User: What is the target?

Expert: It is a nuclear transport factor 2 family protein from Actinomycetota, possibly one domain of it. The site spans helices, strands and loops, mixing hydrophobic patches with acidic side chains.

User: Here is the target: MSTRETVDRFLDALGRLEEHEEVDPLVELFADDVRVDTATATDALRGSDGARKLWQEDRELFRSVSSEFRNQVVEGDVAILEWQRTAEGQDGGDLSHPGVTVLEVDGDRIARFAVYFDAARLHVRKPG
And the starting binder, a nanobody: EVQLVESGGGLVQAGGSLRLSCVASGITVKNSLMAWYRQPPGNERDWVATIIGALIFYADSVKGRFTVSRDNAKNTLYLQMNSLEPEDTATYYCWDLRSDIWGQGTLVTVSS

Backbone model:
Amino acid sequence: MSTRETVDRFLDALGRLEEHEEVDPLVELFADDVRVDTATATDALRGSDGARKLWQEDRELFRSVSSEFRNQVVEGDVAILEWQRTAEGQDGGDLSHPGVTVLEVDGDRIARFAVYFDAARLHVRKPG
Amino acid sequence: EVQLVESGGGLVQAGGSLRLSCVASGITVKNSLMAWYRQPPGNERDWVATIIGALIFYADSVKGRFTVSRDNAKNTLYLQMNSLEPEDTATYYCWDLRSDIWGQGTLVTVSS
Repeated sequence: MSTRETVDRFLDALGRLEEHEEVDPLVELFADDVRVDTATATDALRGSDGARKLWQEDRELFRSVSSEFRNQVVEGDVAILEWQRTAEGQDGGDLSHPGVTVLEVDGDRIARFAVYFDAARLHVRKPG
Repeated sequence: EVQLVESGGGLVQAGGSLRLSCVASGITVKNSLMAWYRQPPGNERDWVATIIGALIFYADSVKGRFTVSRDNAKNTLYLQMNSLEPEDTATYYCWDLRSDIWGQGTLVTVSS
């Protein structure tokens, strides 16, 4: 029930989504009233339906996706996760970009999920 | 072949609203990474917003006033622009990240 244990479950569930397209284990970690934020929009998605939309639509963009986590910092009920994501689009082209995720945890559930990356600087590279 | 066609631009008074459309072919808007950019007269293209799956990212200058949405049945990306200011005057372009294809643009002029 620690915040670290919830983060570990999130990382495991994310790996299952990425590798096996299993969305339910990840969505189940999100609180019924979860907030989903970006750097420039707060409360962009809400609740279990919002969490499902987030993860299912993100996974559907890519034929393959892999996240590598570099730094993980957990303090109190907050986690900061630094990552590099590499993905292959459905129509070809590779995307690779860094980012940061903030998790705010309440008990054994994620109450706020925020994602930050430079969306203005994204580009797709030819498969090589 | 990817083609993007913007429409909905025009002349509007400050404080007004306008909705831009970007009709896509050769890609499926639902499954695409797409963005809105704008080019003010005599200036470089500036980023406005990016849509990635269910998440939408906005430039600080438009946050809270502009909203991106999709109509998957019409294969169309929208930009709803509210509380328009003269500084929003620009040619607005939609862009498909994967193909690096831009539309021809639609002009928005916001008068005082």
How do they meet?

Expert: All structures and binding effects here are computed, not measured. Numbering runs sequentially along each chain, without an antibody scheme. The binder's CDR2 residues Leu55 and Phe57 lie around target Thr38, and Leu97 in CDR3 meets target Leu122 and Val124. Binder Lys30, Arg70 and Arg98 form salt bridges with target Glu60, Glu57 and Asp91, respectively. Each variant is compared with the reference, the best design so far.

User: In the binder, do tyrosine in place of Asn31, isoleucine in place of Leu55 and lysine in place of Arg98 improve affinity?

Expert: No, predicted affinity is poorer, and no reliable pose emerges. Lysine keeps the charge that pairs with target Asp91 but has less reach, though no single swap can be blamed.

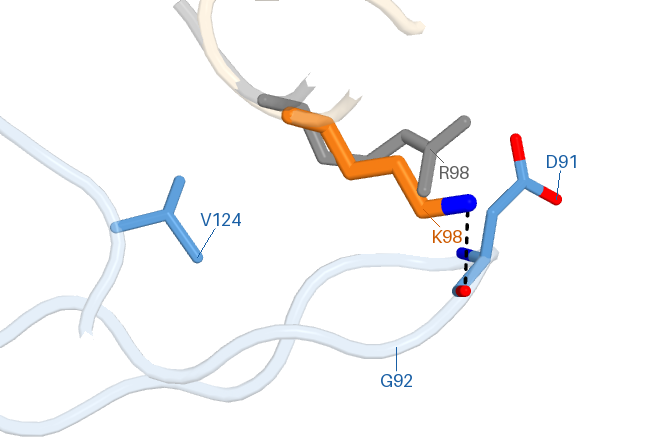
Lysine in place of Arg98 near target Asp91 and Val124, with the old side chain gray, the new one orange and target residues blue. In every panel, a dashed line is a polar contact in that particular model; the discussion ignores those that don't recur across predictions.

User: Do leucine in place of Ser32, aspartate in place of Ala54, threonine in place of Ile56 and phenylalanine in place of Leu97 weaken or strengthen binding?

Expert: They weaken predicted binding greatly, leaving the pose uncertain. Ala54 sits against target Lys53 and Glu57, so aspartate may be repelled by the glutamate.

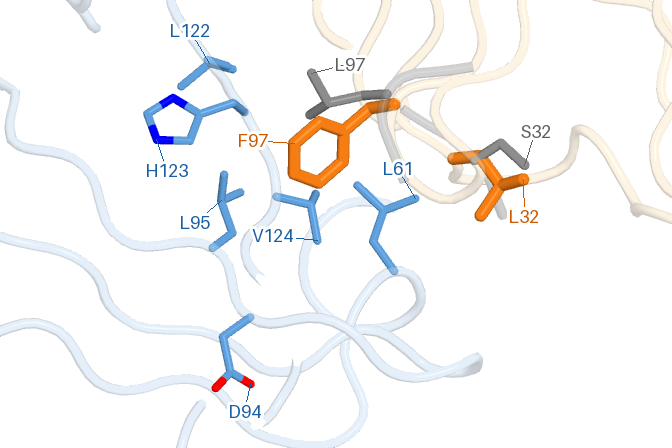
Phenylalanine in place of Leu97 and leucine in place of Ser32, overlaid on the earlier pose, with target Leu61, Leu122 and Val124.

User: Predict the consequence of isoleucine in place of Asn31, lysine in place of Gly53, serine in place of Leu55 and histidine in place of Arg98.

Expert: Probably much weaker engagement, with no dependable model. Serine offers little to cover target Leu54, and the mostly neutral histidine is a poor partner for target Asp91. Either could contribute.

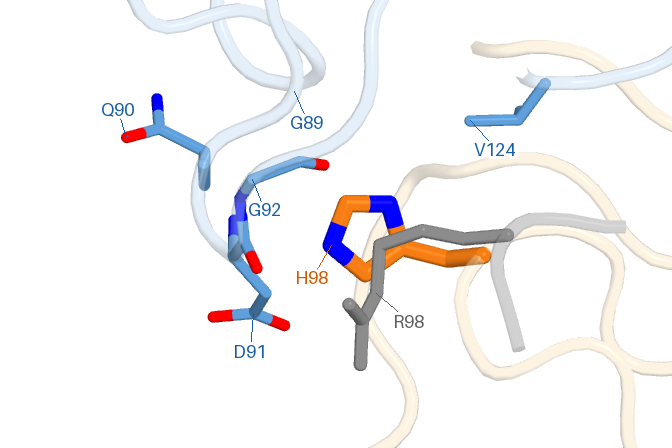
Histidine in place of Arg98, overlaid on the earlier pose, near target Asp91 and Val124.

User: Does arginine in place of Ser32, alone, give better affinity?

Expert: No, computed affinity is far poorer, and the binder finds no convincing position. Ser32 in CDR1 only grazes target Leu61. A long cation here may compete with binder Arg98 for target Asp91.

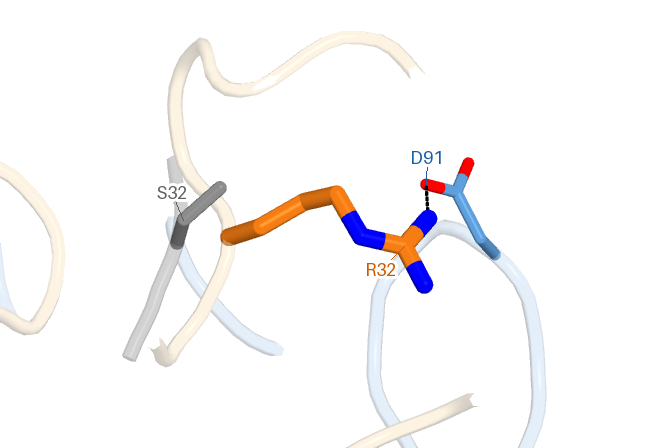
Arginine in place of Ser32, with target Asp91.

User: Do serine in place of Gly53, valine in place of Leu55, tyrosine in place of Ile56 and isoleucine in place of Leu97 weaken or strengthen binding?

Expert: Modelled binding weakens sharply, and the placement is unresolved. Both leucines give way to side chains that branch nearer the backbone, which may fit the target's hydrophobic patches less well.

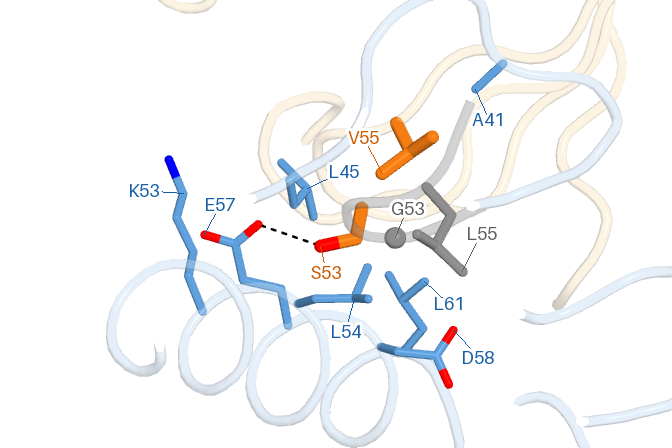
Valine in place of Leu55 and serine in place of Gly53, near target Leu54, Glu57 and Leu61.

User: What follows from glutamine in place of Gly53, isoleucine in place of Leu55 and tryptophan in place of Phe57?

Expert: Probably much weaker engagement, without a trustworthy pose. Phe57 nestles among target Thr38, Phe117 and Ala119, where a larger ring may not fit, but the other swaps cloud that reading.

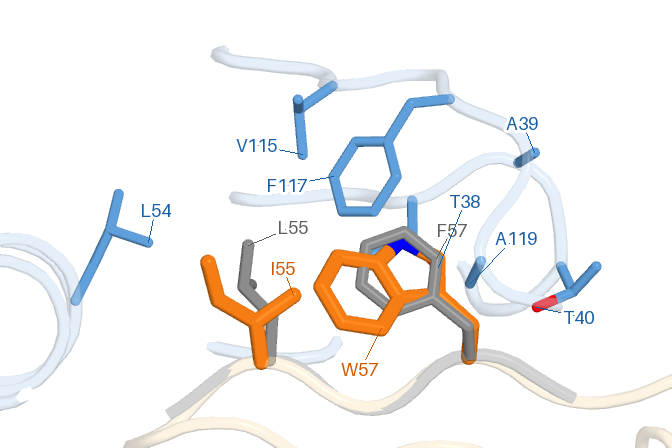
Tryptophan in place of Phe57 and isoleucine in place of Leu55, overlaid on the earlier pose, with target Thr38, Leu54 and Phe117.

User: Does isoleucine in place of Leu55, by itself, improve affinity?

Expert: No, predicted affinity is far poorer, and the pose becomes unreliable. Leu55 rests against target Thr38 and Leu54. Isoleucine is just as large and greasy, so shape seems to matter. This swap may also contribute to the earlier losses that include it.

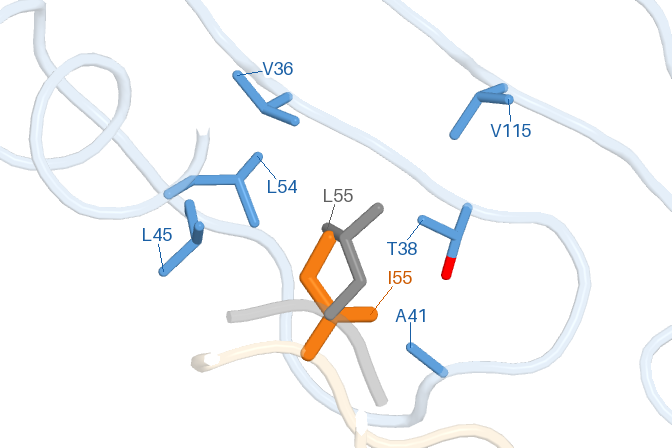
Isoleucine in place of Leu55, near target Thr38 and Leu54.

User: Do arginine in place of Ser32, threonine in place of Ile56 and phenylalanine in place of Arg98 weaken or strengthen binding?

Expert: They strengthen predicted binding greatly, and this becomes the reference. Arg32 takes over the salt bridge to target Asp91, while Phe98 settles against target Phe62, Gly89 and Leu95. Thr56 stays peripheral. Binder Ala54 gains a backbone hydrogen bond to target Glu57, and binder Leu33 leaves target Leu61. Since Arg32 alone fares badly, it plausibly helps only once Arg98 is gone, though the contributions aren't separated.

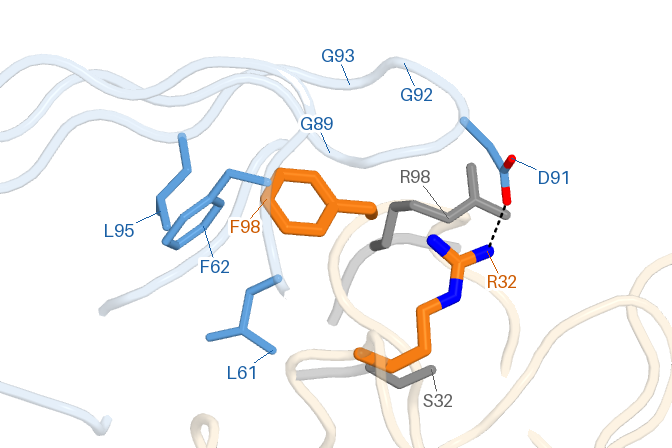
Phenylalanine in place of Arg98 and arginine in place of Ser32, with target Phe62, Asp91 and Leu95.

User: Predict the effect of isoleucine in place of Leu55, histidine in place of Trp95 and glycine in place of Leu97.

Expert: Probably much weaker engagement, with no settled pose. Besides repeating Ile55, this shrinks the tryptophan touching target His123 and strips the side chain covering target Leu122 and Val124.

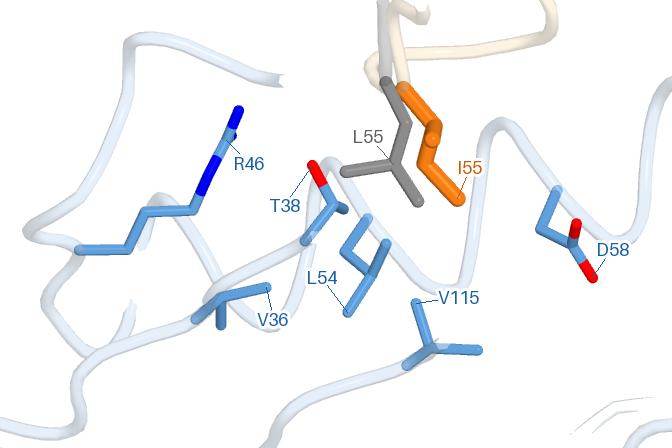
Isoleucine in place of Leu55, overlaid on the earlier pose, near target Val36, Thr38 and Leu54.

User: Do valine in place of Ile27, methionine in place of Arg32 and lysine in place of Phe57 give better affinity?

Expert: No, expected affinity is far poorer, and the complex is ill-defined. Ile27 makes no steady contact, but methionine cannot form a salt bridge with target Asp91, and lysine would put charge beside target Phe117.

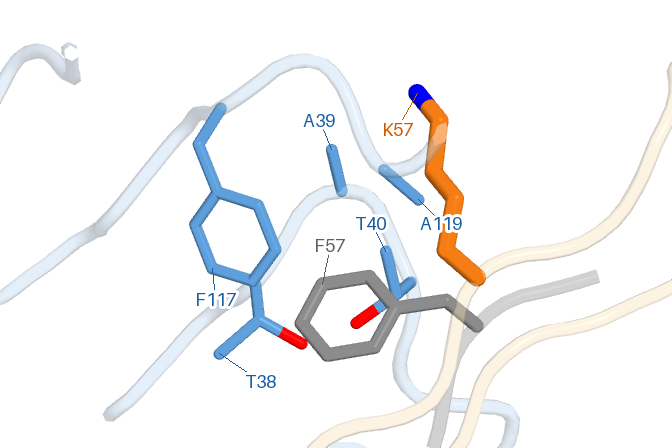
Lysine in place of Phe57, near target Thr38, Phe117 and Ala119.

User: Does leucine in place of Met34 weaken or strengthen binding?

Expert: It strengthens computed binding and is carried forward. Neither side chain holds any lasting contact with the target. However, neighboring Leu33 now meets target Leu61 and Phe62, and binder Arg70 regains target Glu57, while binder Trp47 loses target Ala119. The effect seems indirect, perhaps through how CDR1 is seated.

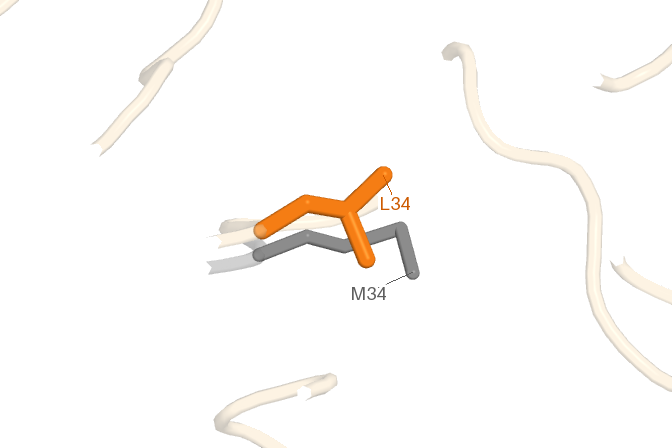
Leucine in place of Met34, with no target residue close enough to draw.

User: What does tryptophan in place of Phe98 do to engagement?

Expert: Probably little, so the reference stays. Tryptophan keeps the ring's contacts and adds target Asp94 and a backbone hydrogen bond to target Lys126, but binder Leu33 loses target Phe62. These changes may cancel.

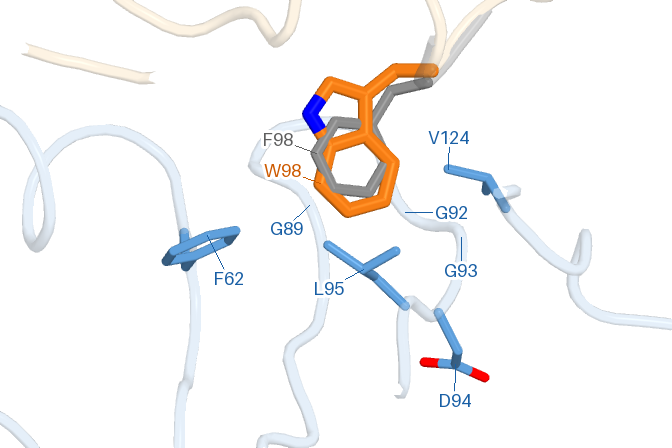
Tryptophan in place of Phe98, among target Phe62, Asp94, Leu95 and Val124.

User: Is affinity better with aspartate in place of Asn31, histidine in place of Leu55, isoleucine in place of Tyr58 and tyrosine in place of Leu97?

Expert: No, it is predicted to be far poorer, with no credible pose. Histidine displaces the sensitive Leu55, and aspartate adds negative charge near an acidic surface. Both are suspects.

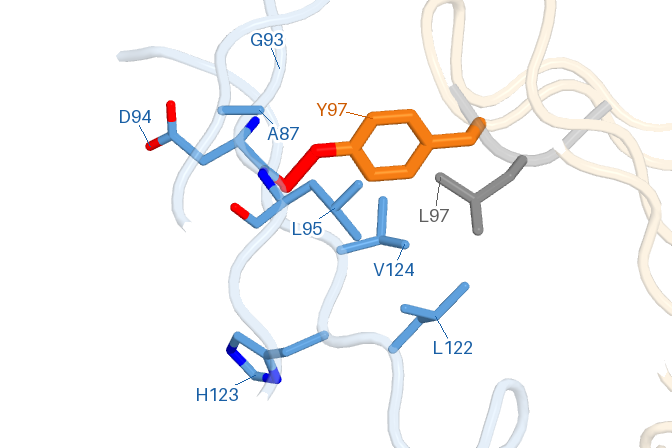
Tyrosine in place of Leu97, near target Leu122, His123 and Val124.

User: Do tyrosine in place of Asn31, arginine in place of Tyr58, valine in place of Leu97 and asparagine in place of Phe98 weaken or strengthen binding?

Expert: They strengthen modelled binding, making a new reference. Position 31 moves from target Gln90 to Glu60. Arg58 loses the contact with target Ala41 but keeps the backbone hydrogen bond to target Thr40, and binder Leu55 adds target Asp43. Val97 and Asn98 merely brush the target, and binder Leu33 loses target Phe62. Extra positive charge may suit this acidic site, but the contacts don't explain the gain well.

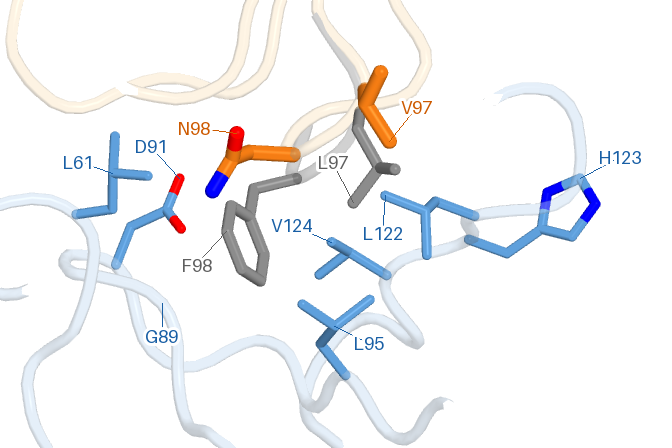
Asparagine in place of Phe98 and valine in place of Leu97, near target Asp91, Leu122 and Val124.

User: Predict the consequence of serine in place of Arg32, aspartate in place of Ala54 and asparagine in place of Leu55.

Expert: Probably much weaker engagement, and the pose is doubtful. With Arg98 already gone, losing Arg32 leaves target Asp91 without its salt bridge, while the other swaps make a nonpolar stretch of CDR2 polar.

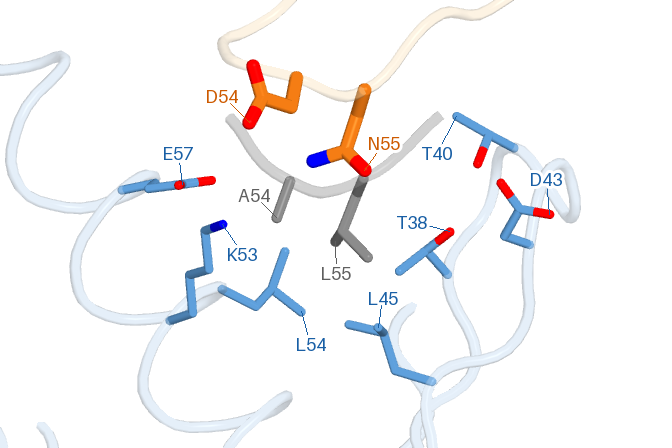
Asparagine in place of Leu55 and aspartate in place of Ala54, near target Thr38, Leu54 and Glu57.

User: Does aspartate in place of Ala54, alone, improve affinity?

Expert: No, computed affinity is far poorer, with no firm placement. Ala54 tucks against target Leu45, Lys53 and Glu57, its backbone hydrogen-bonded to the glutamate. Aspartate likely brings crowding and repulsion that the nearby lysine cannot offset.

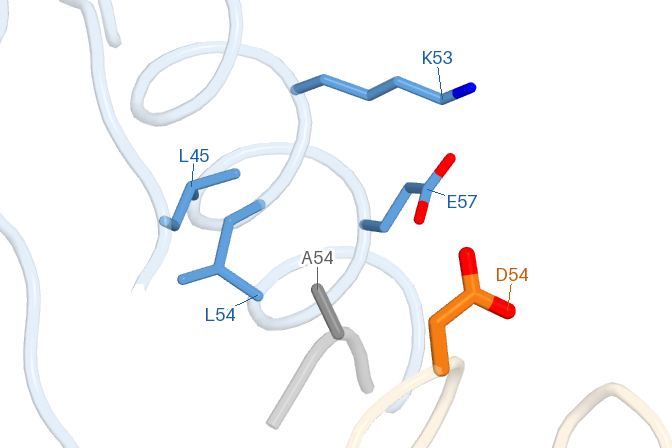
Aspartate in place of Ala54, beside target Leu45, Lys53 and Glu57.

User: Do serine in place of Arg32, aspartate in place of Leu33, tryptophan in place of Phe57 and methionine in place of Asn98 weaken or strengthen binding?

Expert: Predicted binding weakens greatly, and no clear pose remains. The arginine serving target Asp91 disappears, and a charge replaces the leucine against target Leu61. The blame cannot be divided.

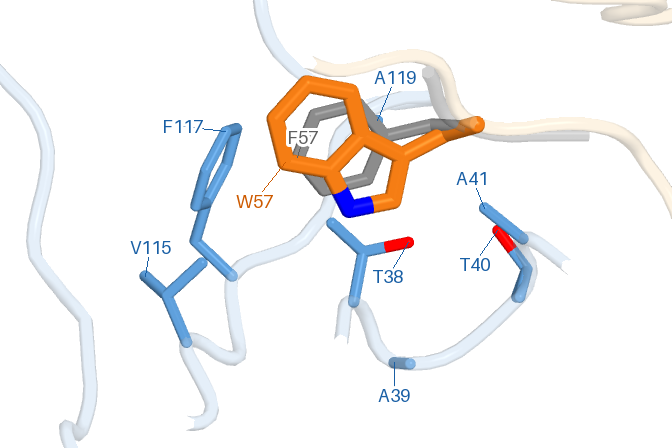
Tryptophan in place of Phe57, near target Thr38, Phe117 and Ala119.

User: What should I expect from asparagine in place of Tyr31, glutamine in place of Gly53, leucine in place of Ala54 and tyrosine in place of Asn98?

Expert: Probably much weaker engagement, with the binder's position unclear. Earlier references tolerate Asn31 and a ring at 98, so added bulk at 53 and 54, near target Glu57, is the likelier cause.

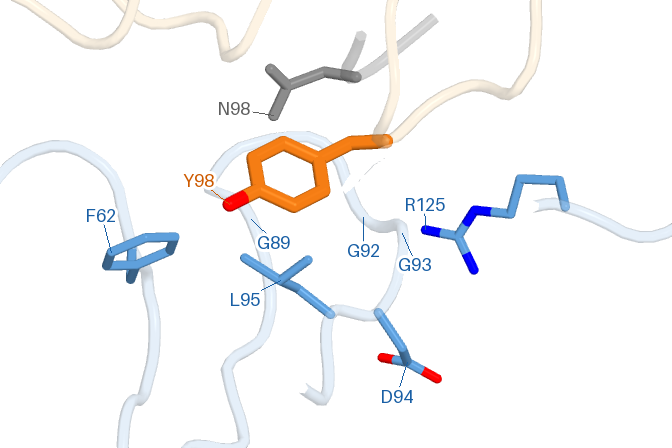
Tyrosine in place of Asn98, near target Phe62, Gly89 and Leu95.

User: Does tyrosine in place of Ser99 give better affinity?

Expert: No, predicted affinity is far poorer, and the reference stands. Ser99's backbone hydrogen bond to target Lys126 gives way to a ring against target Asp91. Binder Leu55 loses target Asp43, though binder Leu33, Trp47 and Val97 gain hydrophobic contacts. The ring may intrude on the salt bridge's surroundings, but the contacts don't explain so large a loss.

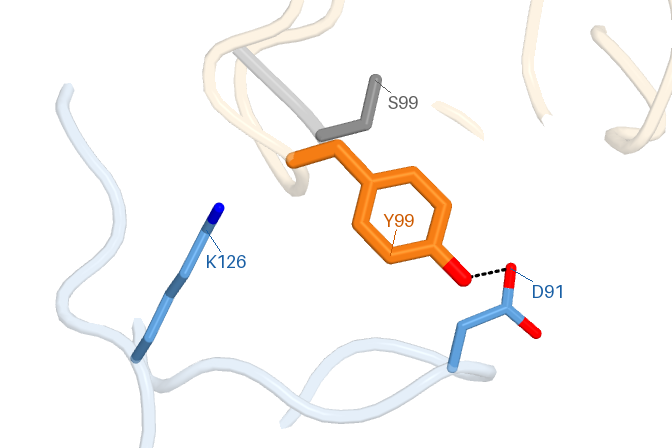
Tyrosine in place of Ser99, with target Asp91 and Lys126.

User: Which design is best overall?

Expert: The one carrying Tyr31, Arg32, Leu34, Thr56, Arg58, Val97 and Asn98. It is predicted to bind far better than the start, with a confidently modelled interface.
Its sequence is: EVQLVESGGGLVQAGGSLRLSCVASGITVKYRLLAWYRQPPGNERDWVATIIGALTFRADSVKGRFTVSRDNAKNTLYLQMNSLEPEDTATYYCWDVNSDIWGQGTLVTVSS

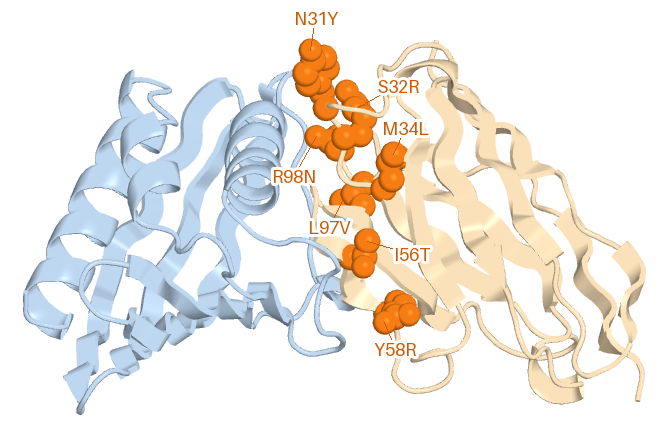
The final complex, target pale blue and binder pale orange, with side chains that differ from the start as orange spheres.

User: What does this target want from a binder?

Expert: The predictions favor a closely fitted CDR2: small, uncharged Ala54 beside target Glu57, Leu55 against target Thr38 and Leu54, and Ile52 and Phe57 against target Phe117. Gly53 and Phe57 are only changed alongside other swaps, so the case for keeping them is less direct.

Around that core, they favor positive partners for the target's acids: Lys30 for Glu60, Arg70 for Glu57, and one arginine, at 32 in the best design, for Asp91. Binder Leu33 covers target Leu61, apparently helped by leucine at 34, while the binder backbone at 58 and 99 bonds to target Thr40 and Lys126. Position 98 looks permissive once Arg32 is present.

They disfavor aspartate at 54, even isoleucine at 55, tyrosine at 99, and arginines at both 32 and 98.